# Edits to a nanobody directed at a bacterial ParB-like nuclease

Target, a bacterial ParB-like nuclease: MPAQQHMERANLADLRPTQMTVGAAEVAAKRTQWAQLKPDAREKLLQSHWFPAVRGPRGRFYIVDHHHLGQALIEEAQNDVWVMQLADYSHIDSLGGNAGDNDMFWRVMEFHHWAHPYDEKGRRCSFSAIPKQLGQLNDDPYRSLAGEVRKAGGYSKDAAPYTEFLWADFFRPQFDKKQLSTADGGGLSAAAISKAVVLARSPAAEFLPGWSGTGMQTVANPHRKK

Starting nanobody (VHH), numbered sequentially along the chain: QVQLVESGGGMVQPGGSLRLSCAASGFTFGNYVMSWVRRAPGKGPEWVSYISSNTGYTDYADSVKGRFTISRDNAKNTLYLQMNSLKPEDTALYYCARQDLSGGSDSEIIWGQGTQVTVSS

Here is the predicted structure of the unmutated complex.
């Protein structure tokens, strides 16, 4: 176990989120994968999924990634994870923590693309609306759709900040919320995913990071005549 | 395919220096946090250093602070670790690691094969 100043084991219950939503389908998939792992494989997963975090006011860790995994692990009653400290802004304590949109901590976090204060309808909110605990994030089914479309080859993974949230916002006016779910919310509709993949590869999406419709959609012409 | 290949390890006397390199391929290198991690004989992994993608922010384990310097050359898709004033306790297999800091990405950490550093008197 490392005793490093900037890599430490931290209790999931003490970690603060930096976004407001997750995709419930993605959380559920991560829970299923976790439940199937033996104890040594679980520890190996934790060692390969360090939670990147910023130490903020009152010495708290604010995670900047792995919100889906974090929520899944809380729901599976995991106690702690490995945290990788990216920065220490705890000296901002004199500013009163998460006191709203003029909070210098959150302004710096947003500057670094370490905050996403958007609700499940895609609306920008104040930083104070970001939940205080993992496990309190709201479901955005369009975020689930964006994740499934990427897995299905609709667009490529891109390191641009919040790529999958941009794709979620692109899909949001394109699909009625009822179209996304199978009965009772057991998962995303395969029809919705297929339609979203076609849309993601179309020219309508070419401005989005990870767009990959530049010819890999082409298939052999079936109209060859004898 | 994503690949990380470490090199530059070897044997060195205490007080010596080595420069490790990590060649990255299969992804847009400049957009990722990169880290060095080491595993000494009979011990678990120990984080050494990282360098951020967008700010150039760096940080180091206390055991190497002031002696090691992490850097990156995004044009060459290469991560470096300059190791000075090496001590026997720095003997380890050194790994390059990639972590995606794109918000909401949920990427796993990708590891290289490692390069051996041995410091012996």
């Amino acid at each position: 176990m490392p005793a490093q100043q900037h890599m430490e084991r931290a209790n999931l219950a003490d970690l603060r989120p930096t976004q407001m939503t997750v995709g419930a389908a993605e959380v559920a998939a991560k829970r299923t994968q976790w439940a199937q792992l033996k104890p040594d494989a679980r520890e190996k997963l934790l060692q390969s999924h360090w939670f990147p975090a910023v130490r903020g006011p009152r010495g708290r860790f604010y995670i900047v990634d792995h919100h889906h995994l974090g929520q899944a692990l809380i729901e599976e009653a995991q106690n702690d994870v490995w945290v990788m400290q990216l920065a220490d802004y705890s000296h901002i304590d004199s500013l009163g923590g998460n006191a709203g949109d003029n909070d210098m901590f959150w302004r710096v976090m947003e500057f670094h693309h370490w905050a996403h204060p958007y609700d499940e309808k895609g609306r920008r909110c104040s930083f104070s609306a970001i939940p205080k605990q993992l496990g309190q994030l709201n479901d955005d089914p369009y975020r689930s759709l964006a994740g499934e479309v990427r897995k299905a080859g609709g667009y490529s993974k891109d390191a641009a900040p919040y790529t999958e949230f941009l794709w979620a916002d692109f899909f949001r006016p394109q699909f009625d919320k009822k179209q996304l779910s199978t009965a009772d919310g057991g998962g995303l509709s395969a029809a919705a995913i297929s339609k979203a993949v076609v849309l993601a590869r179309s020219p309508a999406a070419e401005f989005l990071p990870g767009w990959s419709g530049t010819g890999m959609q082409t298939v052999a012409n079936p109209h060859r005549k004898k | 395919q994503v690949q990380l290949v470490e090199s530059g390890g070897g044997m060195v006397q205490p007080g010596g220096s080595l420069r490790l390199s990590c060649a990255a391929s299969g992804f847009t290198f400049g957009n990722y946090v990169m880290s060095w991690v080491r595993r000494a004989p009979g011990k678990g992994p120990e984080w050494v250093s990282y360098i951020s993608s967008n700010t150039g922010y760096t940080d180091y384990a206390d055991s190497v602070k002031g002696r090691f310097t992490i850097s990156r050359d995004n044009a060459k898709n290469t991560l470096y670790l300059q190791m000075n004033s090496l001590k026997p306790e720095d003997t380890a297999l050194y790994y390059c690691a990639r972590q995606d800091l794109s918000g909401g990405s949920d990427s796993e950490i990708i590891w290289g094969q490692g390069t051996q550093v041995t410091v012996s008197s």

None of these binders was made or assayed; all structures and binding effects are computed predictions.

## Y50M/Y57K/D106S

The Y50M/Y57K/D106S mutant scored below the starting design. It replaced two CDR2 tyrosines and removed a CDR3 carboxylate, but neither design docked reliably, so contacts could not explain the result.

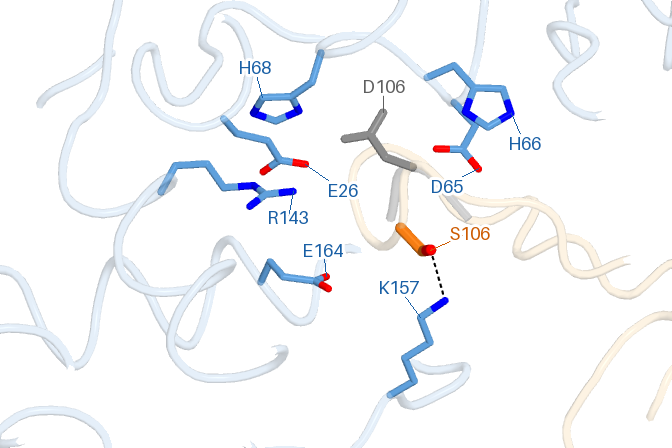
Binder edit D106S (old side chain gray, new orange), with target residues including E26, D65 and K157 in blue. Dashes in these pictures mark polar contacts in a single prediction; some don't hold up in repeat predictions, and the text doesn't count them.

## M34L/Y57R

Predicted affinity decreased with M34L/Y57R, in CDR1 and CDR2. The binding mode remained unresolved, and the starting design stayed the current lead.

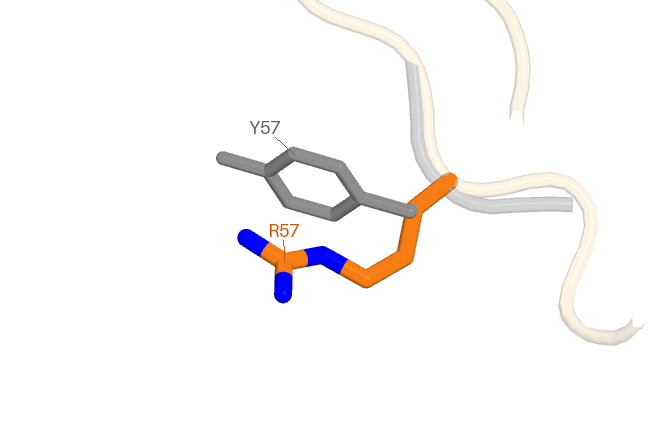
Y57R, with the old binder laid onto the new pose and no target residue near enough to draw.

## M34L/S52N/G104Q

M34L/S52N/G104Q improved the modelled interface and became the current lead. In CDR3, Q104 hydrogen-bonded to the backbone of target D158. Binder N52, in CDR2, only grazed target W114, and binder L34 made no persistent contact. Glutamine offers a polar reach that glycine lacks, although its contribution was not isolated.

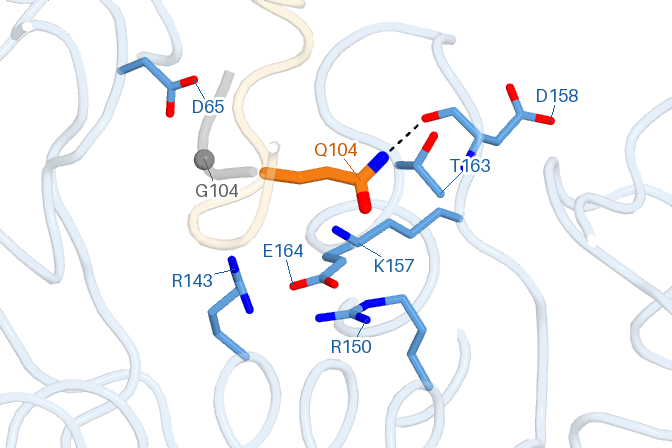
G104Q among target residues including R143, D158 and E164.

## N31V/Y50L

N31V/Y50L was predicted to be severely damaging and was discarded. In the current lead, Y50 had rested against target Q85 and hydrogen-bonded to its backbone, while CDR1 residue N31 had brushed target H112, H113 and W114. Both replacements removed side-chain hydrogen-bonding groups, but the mutant could not be placed reliably, leaving the cause uncertain.

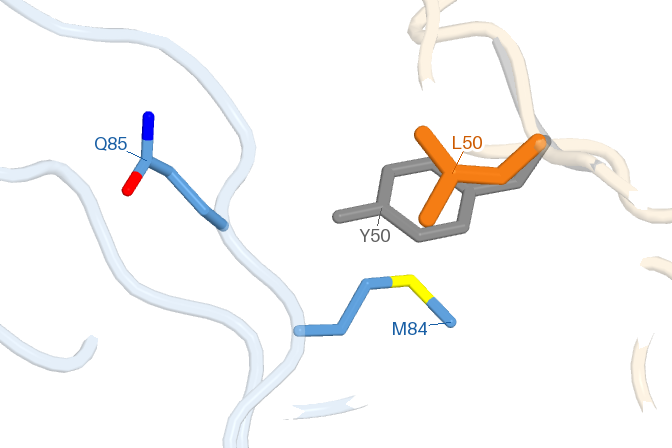
Y50L laid onto the earlier design's pose, beside target M84 and Q85.

## N54Q/S102M/S105I

The N54Q/S102M/S105I mutant scored below the current lead and had no well-defined binding mode. Previously, binder S105 had hydrogen-bonded to target E26 and contacted target H68, binder S102 had paired backbones with target Y162, and binder N54 had skimmed target H112. Bulky hydrophobic replacements may have fitted this stretch of CDR3 poorly.

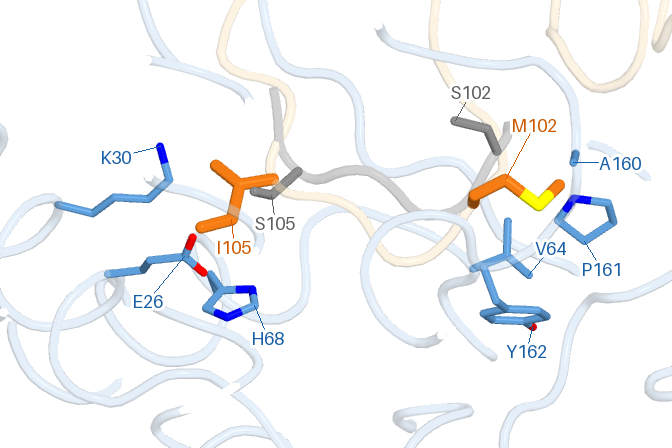
S105I and S102M, with target residues including E26, H68 and Y162.

## Y57F/S105N/S107V

With Y57F/S105N/S107V, predicted affinity decreased. The edits altered binder Y57, which had lain against target L86 and A87; binder S105, the partner of target E26; and binder S107, which had lightly touched target D65, H66 and K157. The mutant's placement was too uncertain to show which change mattered.

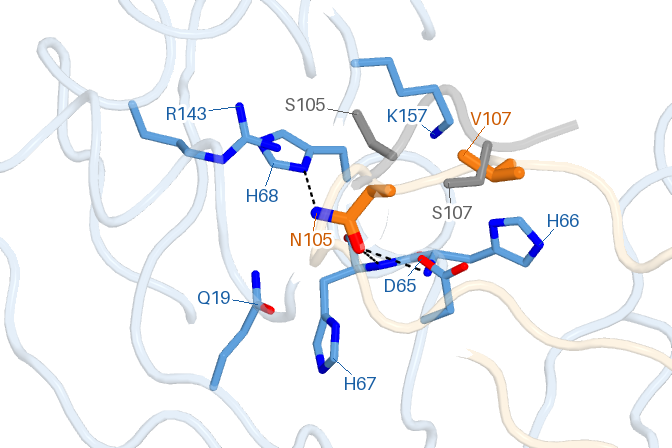
S105N and S107V, with target residues including D65, H66 and H68.

## Y50K/Y57K

Y50K/Y57K scored far below the current lead and yielded no dependable complex. The tyrosines had covered target Q85, L86 and A87. Flexible, charged lysines were probably poor substitutes for aromatic rings on this uncharged segment.

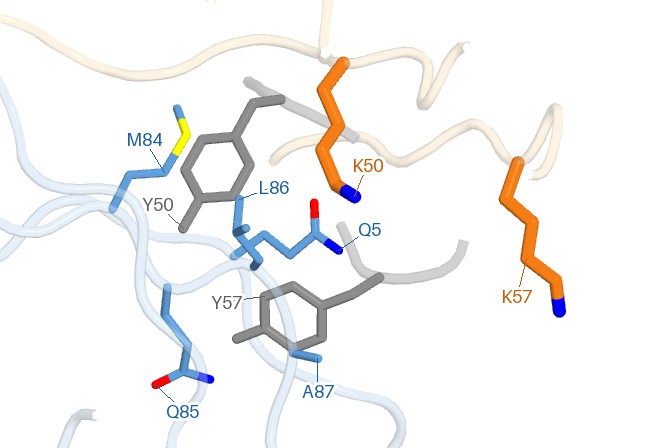
Y50K and Y57K, with target Q5 and M84 through A87.

## F29S/Y50L

F29S/Y50L was predicted to be advantageous and was carried forward. Binder L50 exchanged the tyrosine's contacts with target Q85 for hydrophobic packing against target M84. In CDR1, S29 lightly touched target A159, whereas binder F29 had lacked a stable partner. Because Y50L had also appeared in a damaging pair, the accompanying edit evidently mattered.

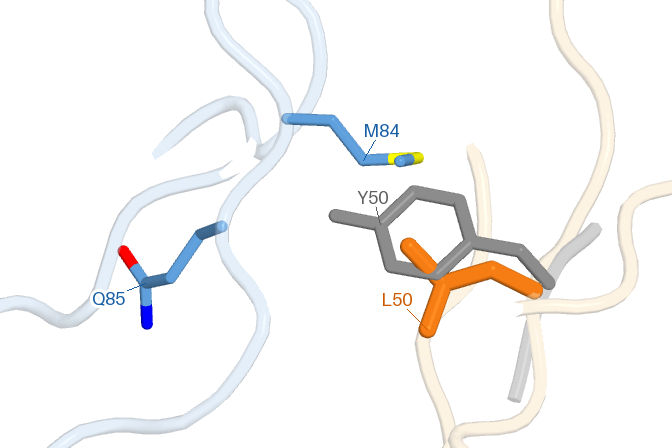
Y50L beside target M84 and Q85.

## Y57T/D59N

The modelled interface deteriorated with Y57T/D59N. Binder Y57 had hydrogen-bonded to target Q85 and covered target L86 and A87; the shorter threonine met target H112 instead. Binder residue 59 switched its hydrogen bond from target H6 to the target L86 backbone. Although binder N31 gained a bond to the backbone of target H113, binder L101 lost target L86, suggesting that reduced hydrophobic coverage was costly.

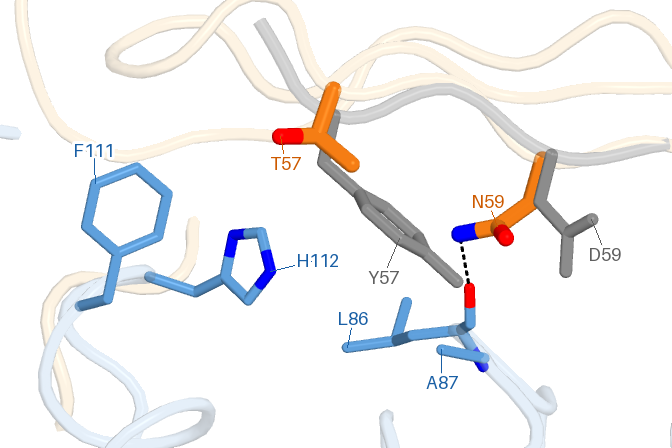
Y57T and D59N, with the old binder laid onto the new pose, near target L86, A87, F111 and H112.

## T55I/S102T

Predicted affinity increased with T55I/S102T, which became the current lead. In CDR2, I55 retained contact with target H112 and W114 and also reached target A87. In CDR3, T102 formed a backbone-to-backbone hydrogen bond with target Y162 and rested against target A159. The added nonpolar surface plausibly suited these alanines. Elsewhere, binder N31 and G103 gained hydrogen bonds to target W114 and R143, respectively.

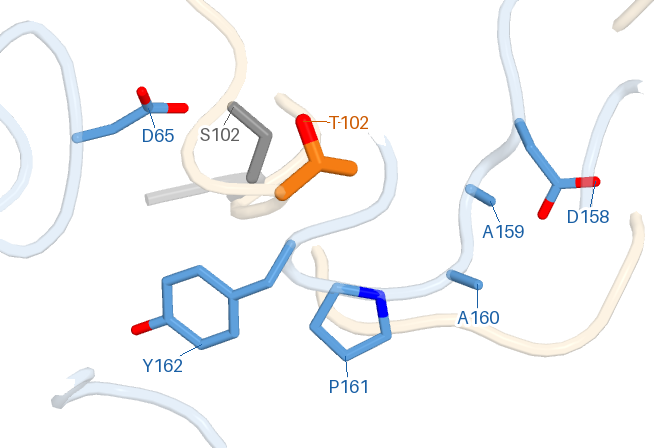
S102T, with target residues including D65, A159 and Y162.

## N52E/T102V

N52E/T102V was predicted to be damaging. Binder V102 preserved the threonine's contacts, but binder E52 lost the asparagine's hydrogen bond to the target L86 backbone and lay against target L86 and W114. A carboxylate cannot donate a hydrogen bond and may have been unfavorable among these nonpolar groups. Bonds from binder Q104 and D106 to target D158 and K157 also disappeared.

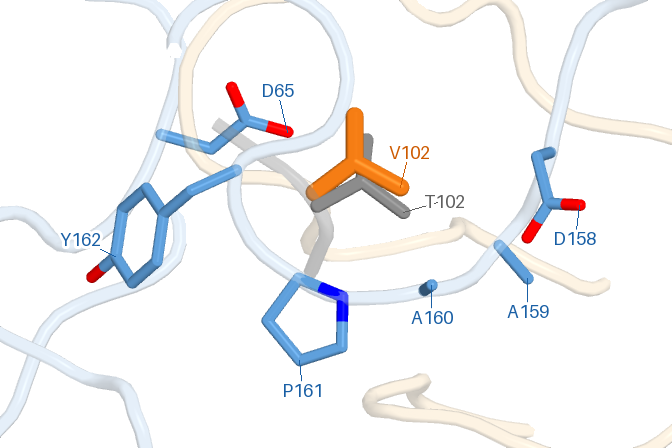
T102V beside target D65 and D158 through Y162.

## N52V/I55L/E108H

The N52V/I55L/E108H mutant scored below the current lead. Binder V52 contacted target L86 and W114 without the backbone hydrogen bond, and binder L55 no longer reached target A87. CDR3 residue 108 remained marginal, grazing target H49 instead of K157. The CDR2 losses offered one explanation, although binder S105 also lost contact with target K30 and H68.

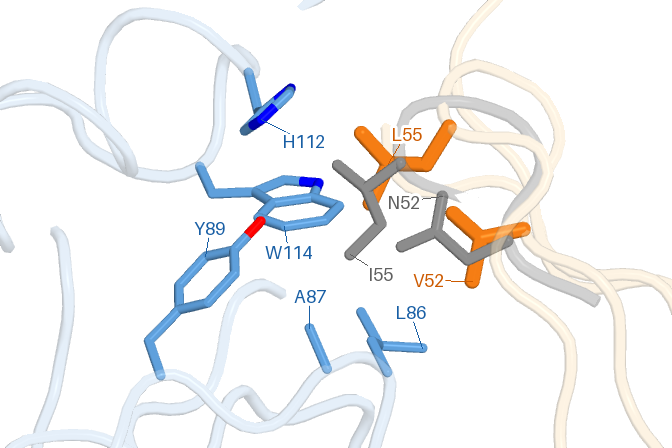
I55L and N52V, with target residues including L86, A87 and W114.

## L50Y/Q99M

L50Y/Q99M scored above the current lead and replaced it. The restored binder Y50 combined packing against target M7 and M84 with a hydrogen bond to the target Q85 backbone. In CDR3, M99 stayed against target P52 but gave up the glutamine's hydrogen bonds to target W50 and H66. Binder W47 also gained contact with target M84, and binder S105 a bond to target R150, while some packing elsewhere was lost. Methionine may have suited the nonpolar proline, but neither edit was examined alone.

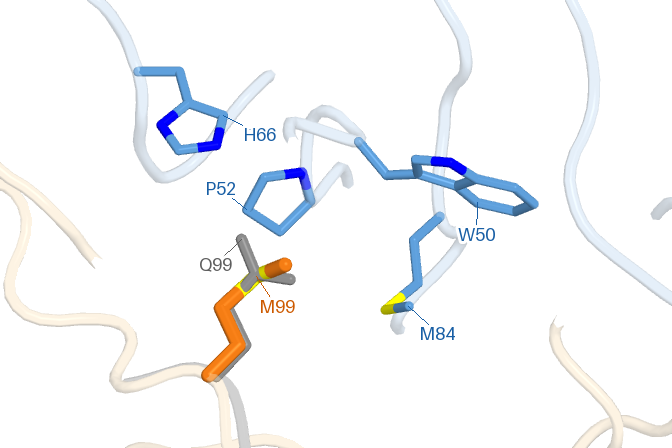
Q99M among target W50, P52, H66 and M84.

## Y57R/Q104G

Predicted affinity decreased sharply with Y57R/Q104G. Binder R57 found no lasting partner, forfeiting the tyrosine's contacts with target Q85 through A87. Binder G104 made a backbone hydrogen bond to target R143 but lost the glutamine's packing against target T163 and E164 and its bond to the latter's backbone. Simultaneous losses in CDR2 and CDR3 probably accounted for the size of the drop.

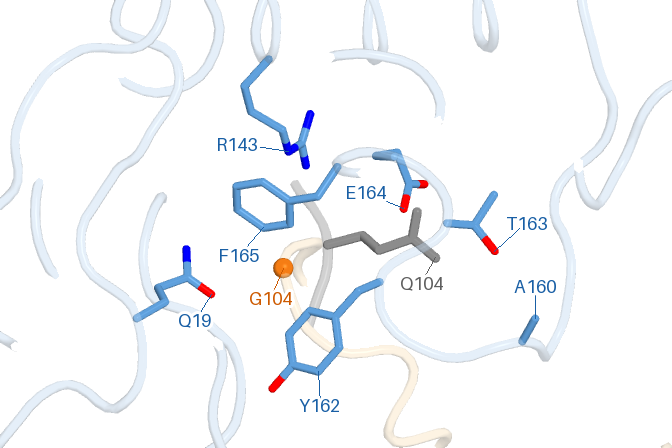
Q104G, with target residues including R143, T163 and E164.

## N52L/Y57R

N52L/Y57R caused the modelled interface to deteriorate, and the current lead was kept. Binder L52 traded the bond to the target L86 backbone for packing against target L86 and W114, while binder R57 only brushed target L86, A87 and Y89. New framework contacts with target H6 and Q47 apparently did not compensate.

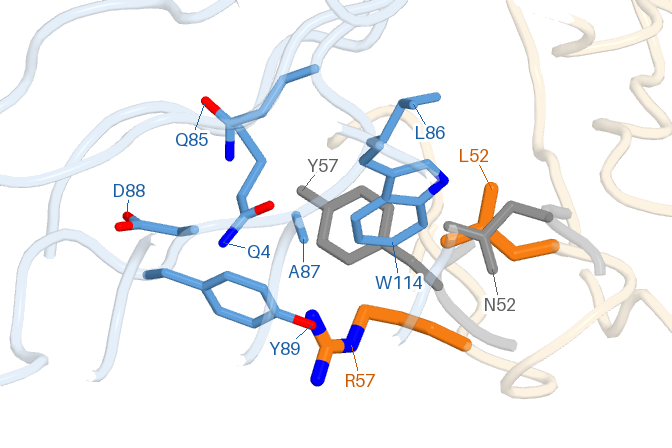
Y57R and N52L, with target residues including Q85, L86, A87 and W114.

## F29S/M34L/S52N/T55I/Q99M/S102T/G104Q

The best design overall carried these net edits and scored far above the start, with a confidently modelled interface.

Final sequence: QVQLVESGGGMVQPGGSLRLSCAASGFTSGNYVLSWVRRAPGKGPEWVSYINSNIGYTDYADSVKGRFTISRDNAKNTLYLQMNSLKPEDTALYYCARMDLTGQSDSEIIWGQGTQVTVSS

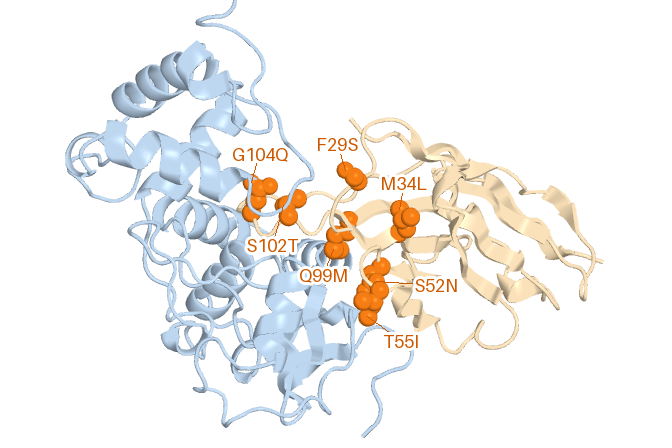
The final complex, with the target pale blue, the binder pale orange and side chains differing from the start as orange spheres.

Against target M84 through A87, the predictions favor CDR2 side chains that together supply packing and hydrogen bonds: tyrosines at binder positions 50 and 57 and asparagine at 52. Leucine at 50 was tolerated in one combination. Hydrophobic binder residues V33, W47, M99 and L101 cover the patch around target P52, M84 and L86, while binder asparagines N31 and N54 bond to the backbone around target H112.

Further along CDR3, the models favor a mostly polar segment. Binder T102 and G103 offer backbone hydrogen bonds, binder Q104 and S105 engage target E164, and acidic binder residues D106 and E108 form salt bridges with target R150 and K157.

The predictions disfavor replacing binder Y57 or N52, placing lysine at 50, enlarging S105 or returning 104 to glycine. Every mutant combined edits, so these preferences at single positions remain inferences.